Engineer: The target is the host attachment protein from a Gammaproteobacteria bacterium: MDNKWVLVANASEAYLYETERLGKEMHLIKTFSHPESRAKGAELVSDRPGRTKADSGYGMATRGDPDEAKALEADRFARELADVLNKGRTNNAYRYLALAAAPHFQGLLKSHLNEHTLEKVTHIISKDFTTCDLRELPKRLKENAQEFALN

The starting minibinder is: QELTPEEAKKMSDDDLQKLFLKFFSLNRALLRVVENFDGSPASKAKRKAIKAKHKKTIAQLNKVAEVRYQRSQ

Co-folded model of the target and the binder:
Amino acid sequence: MDNKWVLVANASEAYLYETERLGKEMHLIKTFSHPESRAKGAELVSDRPGRTKADSGYGMATRGDPDEAKALEADRFARELADVLNKGRTNNAYRYLALAAAPHFQGLLKSHLNEHTLEKVTHIISKDFTTCDLRELPKRLKENAQEFALN
Amino acid sequence: QELTPEEAKKMSDDDLQKLFLKFFSLNRALLRVVENFDGSPASKAKRKAIKAKHKKTIAQLNKVAEVRYQRSQ
Repeated sequence: MDNKWVLVANASEAYLYETERLGKEMHLIKTFSHPESRAKGAELVSDRPGRTKADSGYGMATRGDPDEAKALEADRFARELADVLNKGRTNNAYRYLALAAAPHFQGLLKSHLNEHTLEKVTHIISKDFTTCDLRELPKRLKENAQEFALN
Repeated sequence: QELTPEEAKKMSDDDLQKLFLKFFSLNRALLRVVENFDGSPASKAKRKAIKAKHKKTIAQLNKVAEVRYQRSQ
């Protein structure tokens, strides 16, 4: 009964699957979207919530740089995804975790994962497979996986 | 037209699979459109409508996925 969660993500979209084992049939649990990571600067201005530039406390927002705005949005998305994985770990929703994303986004995800969740990561796939054909996806993930043995 | 959870629970596995693939493909197509918005005032109403359709598509995809996932348990 060792269920594995597989997160397939990039900075703007993510797909969370469950499987018995990498390379086997996967069942989509949830889809996430964060189009702001690729939006033009004008589209990054929220008309409302959150607001609180003062509330952020991070003080790193510089004015007008589109690449910095996209980096902030990518980090926000990584935090959202990591929160889901951390809560899933706390709730024992999975025993093992595989992360599939390009290296930069892997780093963002890992920076928001707590140590208990990181200990469940058994596979890293350092490639963006979000556009992969669903029928080919299990095979491609298995073929590209770096396995971390806990021996 | 939005699918209700009760309607989804009554669908066959094959029909759920077809609907899943439809929403999955539509989700990706709409994401590409949303990502390419330039923010011009002339297209504001259209951009808002497409963003709303994309959010509905994700919600529908997640409903179908949840039913299929529960059946796999």

Analyst: Every structure and effect described here is a computed prediction, not a measurement.

Engineer: Is predicted binding preserved when the binder carries p.Ile58Met + p.Tyr69Arg?

Analyst: Preserved and improved, so this becomes the running best. In the binder's third helix, Ile58 only grazes target Thr31 and Ser33, whereas Met58 rests against Thr31 and Phe32. Binder Tyr69 hydrogen-bonds to target Glu18; the positively charged Arg69 makes a salt bridge there and also hydrogen-bonds to the backbone of Leu28 and Ile29. Either substitution could account for the gain.

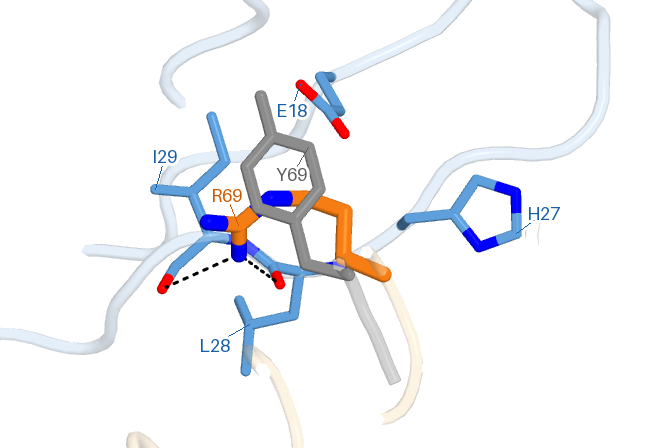
Binder p.Tyr69Arg, old side chain gray and new orange, with target Glu18, His27, Leu28 and Ile29 in blue. Dashes in these pictures mark polar contacts in a single prediction; the description keeps to bonds found in a majority of the models.

Engineer: Does p.Gly39Leu + p.Lys51Asn + p.Met58Tyr + p.Arg69Met give better predicted affinity than the running best has?

Analyst: No, far poorer, with no reliable bound structure. Binder Gly39, in the second helix, has little contact to lose. But neutral replacements for Lys51 and Arg69 cannot keep the salt bridges to target Glu43, Asp47 and Glu18, and tyrosine may fit poorly where Met58 sits. These possible causes can't be separated.

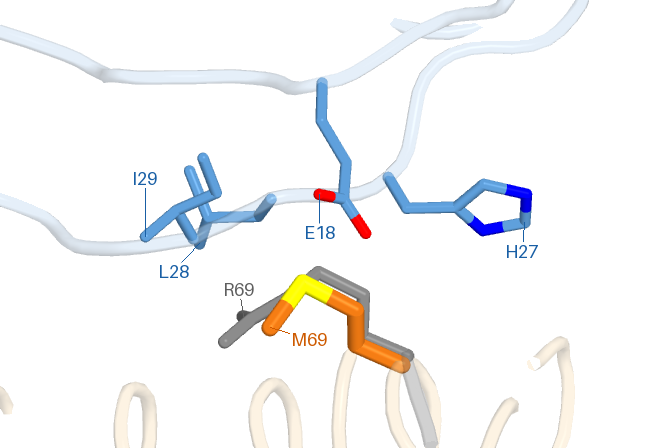
Binder p.Arg69Met, superimposed on the earlier pose, near target Glu18, His27, Leu28 and Ile29.

Engineer: How does p.Leu21Val + p.Met58Gln stack up against the running best?

Analyst: Behind it in modelled binding. Binder Gln58 gains a hydrogen bond to target Ser33 but gives up methionine's contact with Phe32, while Val21, in the second helix, loses a faint touch on target Leu134. Nonpolar packing may be worth more than that hydrogen bond, though neither substitution is isolated.

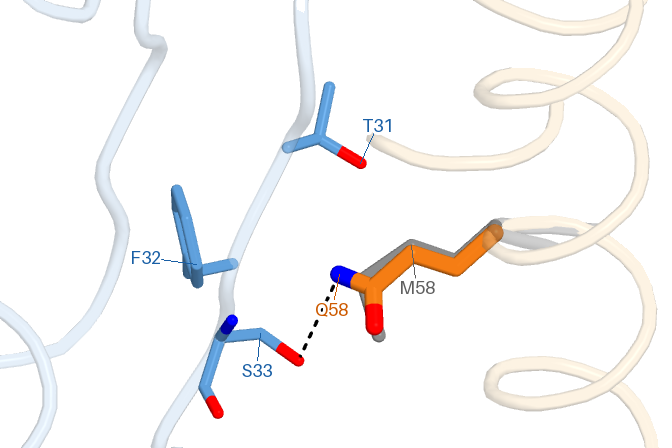
Binder p.Met58Gln beside target Thr31, Phe32 and Ser33.

Engineer: Would p.Arg28Ile + p.Glu35Tyr + p.Arg69Ala + p.Ser72His make a stronger or weaker binder?

Analyst: Much weaker, by prediction, and its placement is uncertain. The candidate removes binder Arg28's hydrogen bonds to the target backbone at Thr130 and Cys132, Glu35's salt bridge to target Arg38, and Arg69's to target Glu18. It also alters Ser72, which lies against target His27. Losing anchors on two helices at once is a plausible cause.

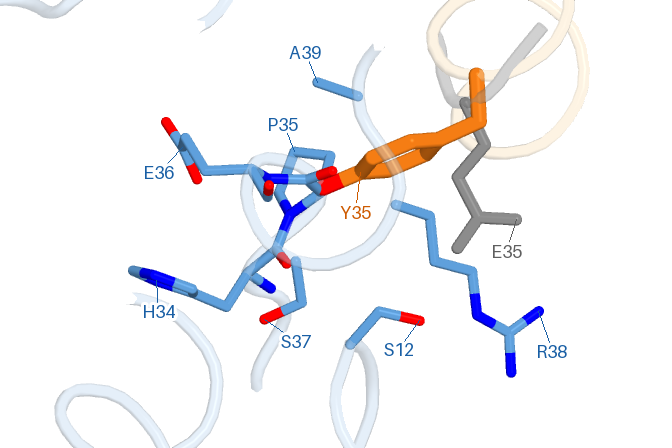
Binder p.Glu35Tyr, overlaid on the earlier pose, with target Ser12 and His34 through Ala39.

Engineer: Does binding hold up with p.His54Gln?

Analyst: It is predicted to improve, and the substitution is carried forward. In the binder's third helix, His54 scarcely reaches target Ser33, while Gln54 hydrogen-bonds to it. The flexible amide probably meets this strand residue more easily than the ring does. Binder Met58 also gains contact with that serine, and binder Lys51 gains a salt bridge to target Glu36.

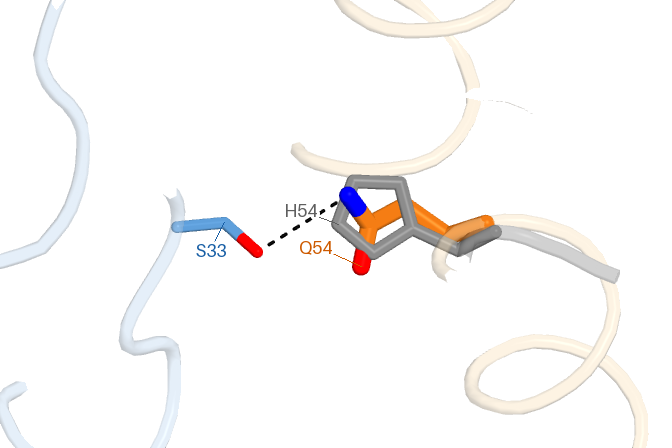
Binder p.His54Gln beside target Ser33.

Engineer: Does p.Lys53Arg give better affinity than the running best has?

Analyst: No, computed affinity is about equal, so Lys53 stays. Neither side chain at this third-helix position holds a contact with the target, and the positive charge is conserved.

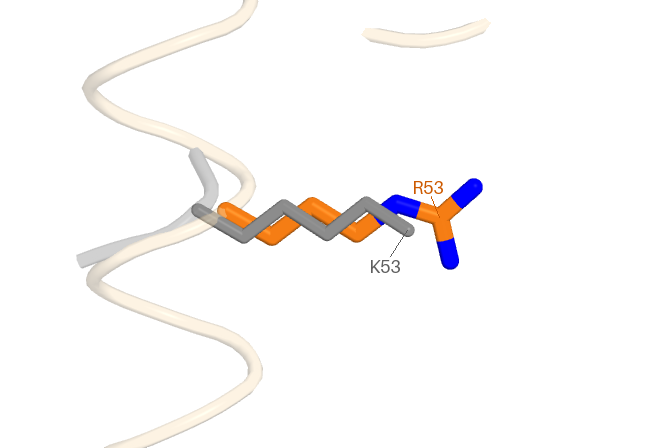
Binder p.Lys53Arg, with no target residue near enough to draw.

Engineer: Where does p.Ala65Phe stand against the running best?

Analyst: Far behind in predicted binding, with no trustworthy bound arrangement. Ala65, in the binder's third helix, tucks its methyl group against target Leu28. A phenyl ring probably cannot fit there without pushing the helix off the target's strand.

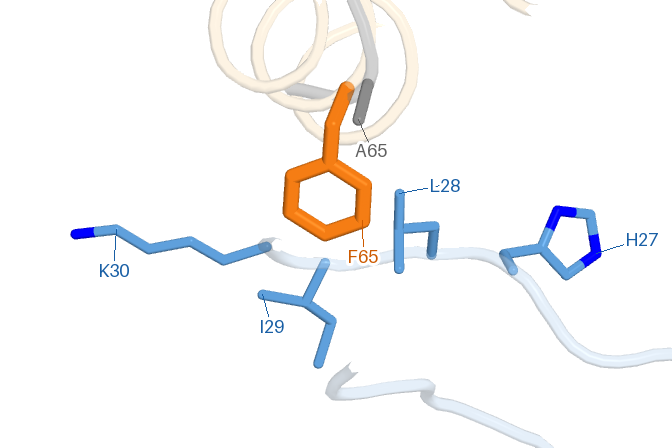
Binder p.Ala65Phe, placed on the earlier pose, with target His27 through Lys30.

Engineer: With p.Glu35Met + p.Asn36Ala, would you call the binder stronger or weaker?

Analyst: Stronger, as modelled, and both join the running best. In the second helix, binder Glu35 hydrogen-bonds to target Ser12 and pairs with Arg38, but also sits near the target's negatively charged Glu13. Met35 instead lies against target Pro35 and Arg38, plausibly trading repulsion for nonpolar contact. Binder Ala36 drops asparagine's marginal contact with target Lys40 and may contribute too.

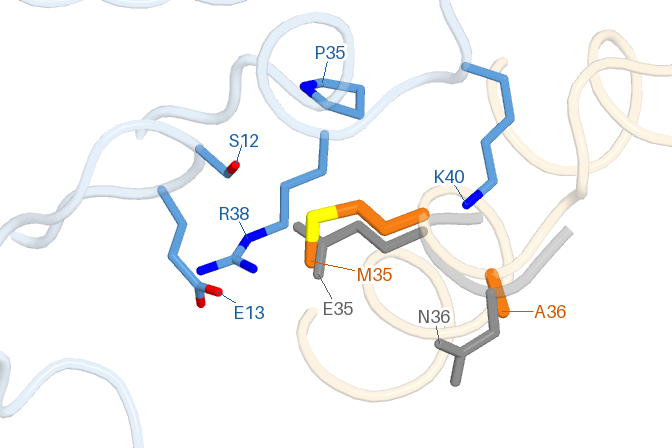
Binder p.Glu35Met + p.Asn36Ala with target Ser12, Glu13, Pro35, Arg38 and Lys40.

Engineer: Is binding preserved with p.Lys46Glu + p.Lys56Arg?

Analyst: Yes, essentially preserved in the prediction, and the running best stands. Neither third-helix position engages the target steadily, before or after. Elsewhere, binder Arg47 and Lys51 lose salt bridges to target Glu43 and Glu36, and binder Gln73 loses a hydrogen bond to target Glu18, suggesting these links matter little.

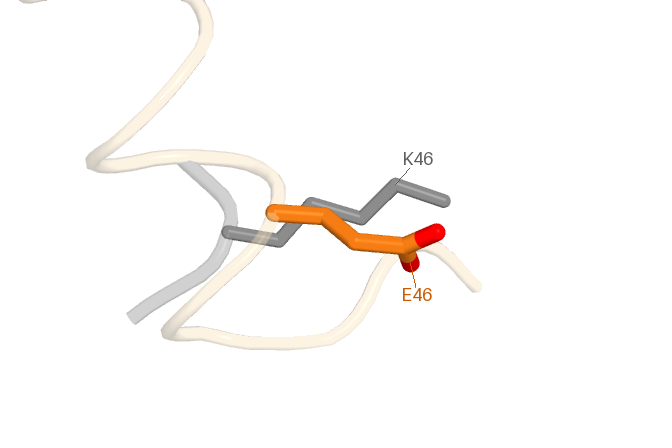
Binder p.Lys46Glu, with no target residue within drawing range.

Engineer: Does p.Arg28Asn + p.Leu31Asn + p.Met58Tyr + p.Arg69Lys improve affinity?

Analyst: No, expected affinity is far poorer, and no dependable complex emerges. In the binder's second helix, asparagine probably lacks Arg28's reach to the target backbone and Leu31's nonpolar fit against target Glu13, Ser33 and Pro35. The third helix's Met58 and Arg69 contacts are disturbed at the same time, so no single substitution takes the blame.

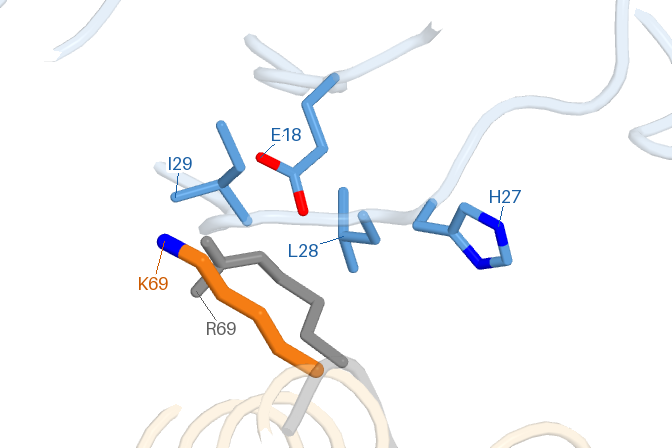
Binder p.Arg69Lys, mapped onto the earlier pose, near target Glu18, His27, Leu28 and Ile29.

Engineer: How does p.Met35Lys + p.Asn62Asp compare with the running best?

Analyst: Far behind it in computed binding. Binder Lys35 loses methionine's contact with target Pro35 but gains a salt bridge to Glu13 and a hydrogen bond to Ser12. In the third helix, binder Asp62 keeps asparagine's hydrogen bond to the target's Thr31 backbone and adds a salt bridge to Lys30. These contacts don't explain so large a drop; stripping water from the new charges may cost more than pairing repays.

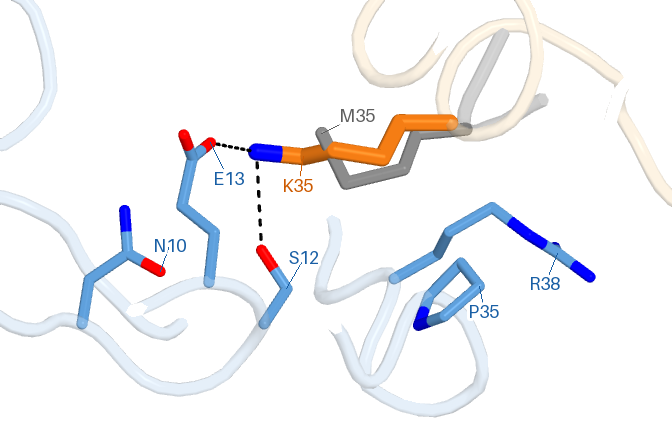
Binder p.Met35Lys among target Asn10, Ser12, Glu13, Pro35 and Arg38.

Engineer: Would p.Leu61Gly leave the binder stronger or weaker?

Analyst: Weaker, according to the prediction. Leu61, in the binder's third helix, covers target Leu28 and Thr31. Glycine has no side chain to do that and tends to loosen helices, and both effects may matter. Binder Ala65 also loses contact with target Leu28.

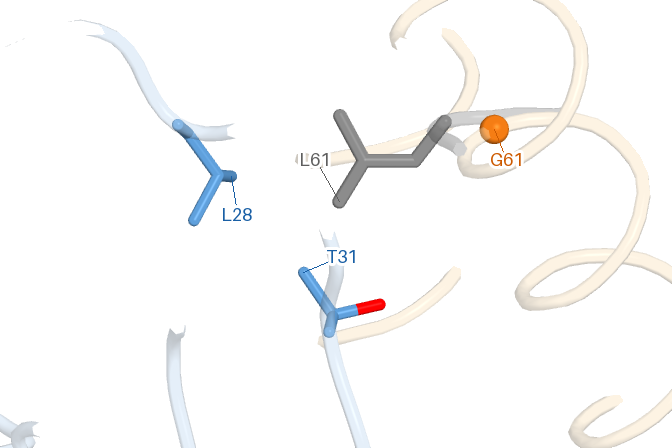
Binder p.Leu61Gly opposite target Leu28 and Thr31.

Engineer: Is binding preserved with p.Pro5Arg + p.Phe37Leu + p.Asp38Tyr + p.Gly39Gln?

Analyst: Preserved and improved, as modelled, so all four are carried forward. In the second helix, binder Asp38 merely brushes target Lys40, whereas Tyr38 spreads across target Pro35, Glu36, Arg38 and Ala39. Binder position 5, in the first helix, has no steady contact either way, and positions 37 and 39 touch faintly at most. The broad aromatic ring is the likeliest contributor, though it isn't tested alone.

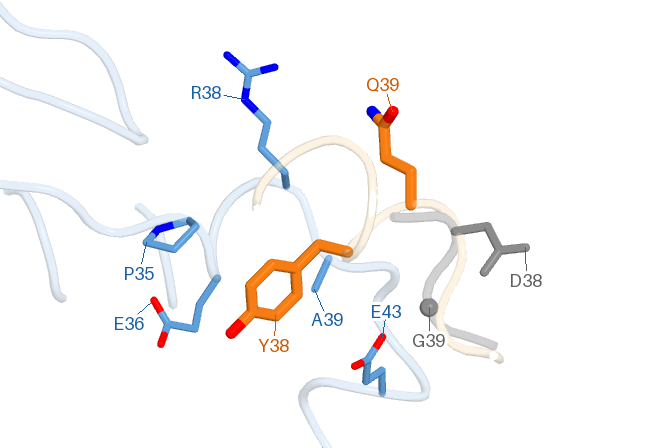
Binder p.Asp38Tyr + p.Gly39Gln, with the old binder overlaid on the new pose, near target Pro35, Glu36, Arg38, Ala39 and Glu43.

Engineer: Does p.Met35Gln + p.Arg69Lys give better affinity than the running best has?

Analyst: No, poorer predicted affinity. Binder Gln35 hydrogen-bonds to target Ser12 and Glu13 but loses methionine's contact with Pro35. Binder Lys69 retains the salt bridge to target Glu18 and the contact with Ile29, but no longer lies closely against Glu18. Again, polar bonds seem a poor exchange for packing, though either substitution could be responsible.

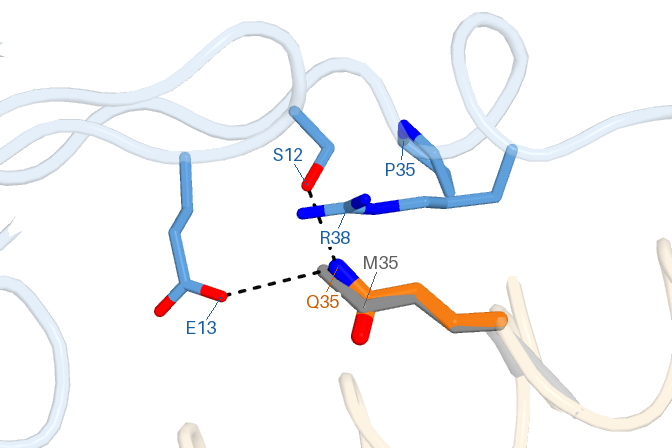
Binder p.Met35Gln with target Ser12, Glu13, Pro35 and Arg38.

Engineer: How does p.Ser25Thr stack up?

Analyst: Roughly level in modelled binding, so Ser25 stays. This second-helix position makes no lasting target contact with either residue, so the extra methyl group apparently has nothing to engage.

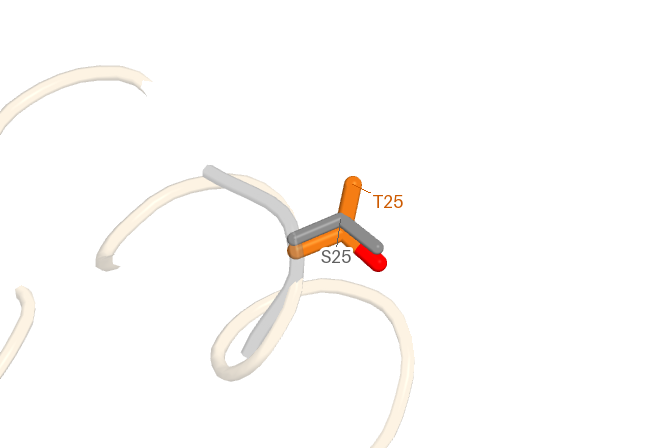
Binder p.Ser25Thr, with no target residue close enough to show.

Engineer: If p.Leu21His + p.Phe24Asn + p.Tyr38Phe + p.Ser72Thr were made, would the binder be stronger or weaker?

Analyst: Neither; predicted binding is comparable, and the running best is unchanged. Binder Phe38 covers the same target residues as tyrosine, suggesting the hydroxyl is dispensable. Binder positions 21 and 72 lose only glancing contacts. In the second helix, Asn24 gives up phenylalanine's packing against target Tyr15, Leu28 and Leu134. New contacts, including a hydrogen bond from binder Lys55 to the target's Ser33 backbone, may compensate.

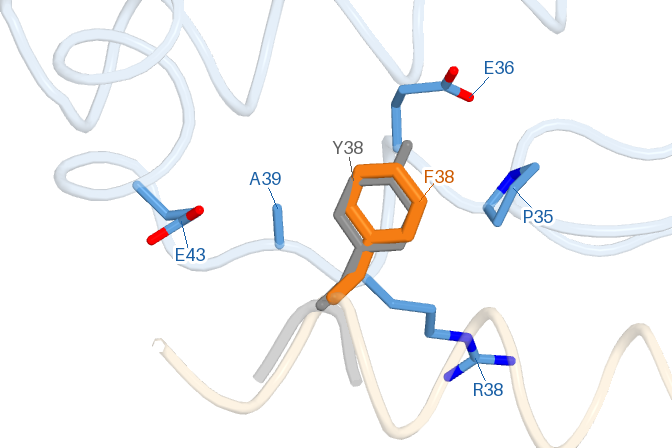
Binder p.Tyr38Phe beside target Pro35, Glu36, Arg38, Ala39 and Glu43.

Engineer: Which candidate is best overall?

Analyst: The one carrying p.Pro5Arg + p.Glu35Met + p.Asn36Ala + p.Phe37Leu + p.Asp38Tyr + p.Gly39Gln + p.His54Gln + p.Ile58Met + p.Tyr69Arg. Its interface is confidently modelled, and it is predicted to bind far better than the starting design.

Its sequence is: QELTREEAKKMSDDDLQKLFLKFFSLNRALLRVVMALYQSPASKAKRKAIKAKQKKTMAQLNKVAEVRRQRSQ

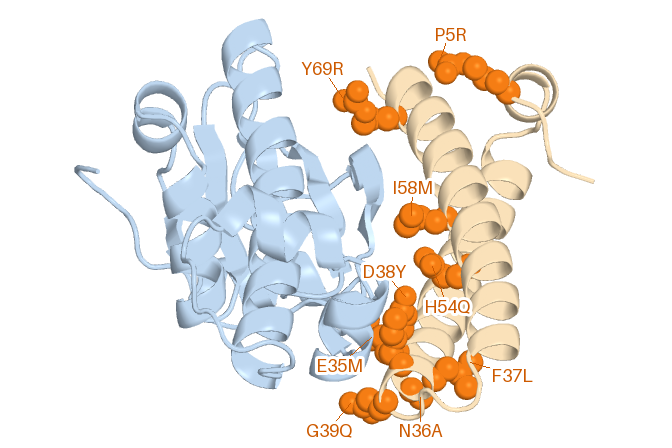
The whole final complex, target pale blue and binder pale orange, with side chains that differ from the start as orange spheres.

Engineer: What does this target want from a binder?

Analyst: The predictions favor close nonpolar packing from two helices, supported by well-placed polar anchors. On the binder's third helix, that means an amide at 54 for target Ser33, a flexible nonpolar chain at 58 for target Thr31 and Phe32, and leucine at 61 with a small residue at 65 over target Leu28. Binder Asn62 bonds to target Thr31, and Arg69 pairs with target Glu18. Among these, the evidence is cleanest at 54, 61 and 65, each changed alone.

On the second helix, they favor methionine at 35 and an aromatic ring at 38, which join binder Leu31 and Val34 around target Pro35. Binder Arg28 reaches the target's Thr130 backbone, while binder Phe20 and Phe24 cover target Leu28 and Leu134, although Phe24 appears replaceable in at least one combination.

The predictions disfavor bulk at binder position 65 and glycine at 61. Less certainly, because those substitutions come in groups, they disfavor lysine, glutamine or tyrosine at 35, glutamine or tyrosine at 58, and replacing Arg28 or Arg69. Conservative substitutions away from the interface change little, and candidates that give up packing at 35 or 58 for extra polar bonds fall behind in predicted binding.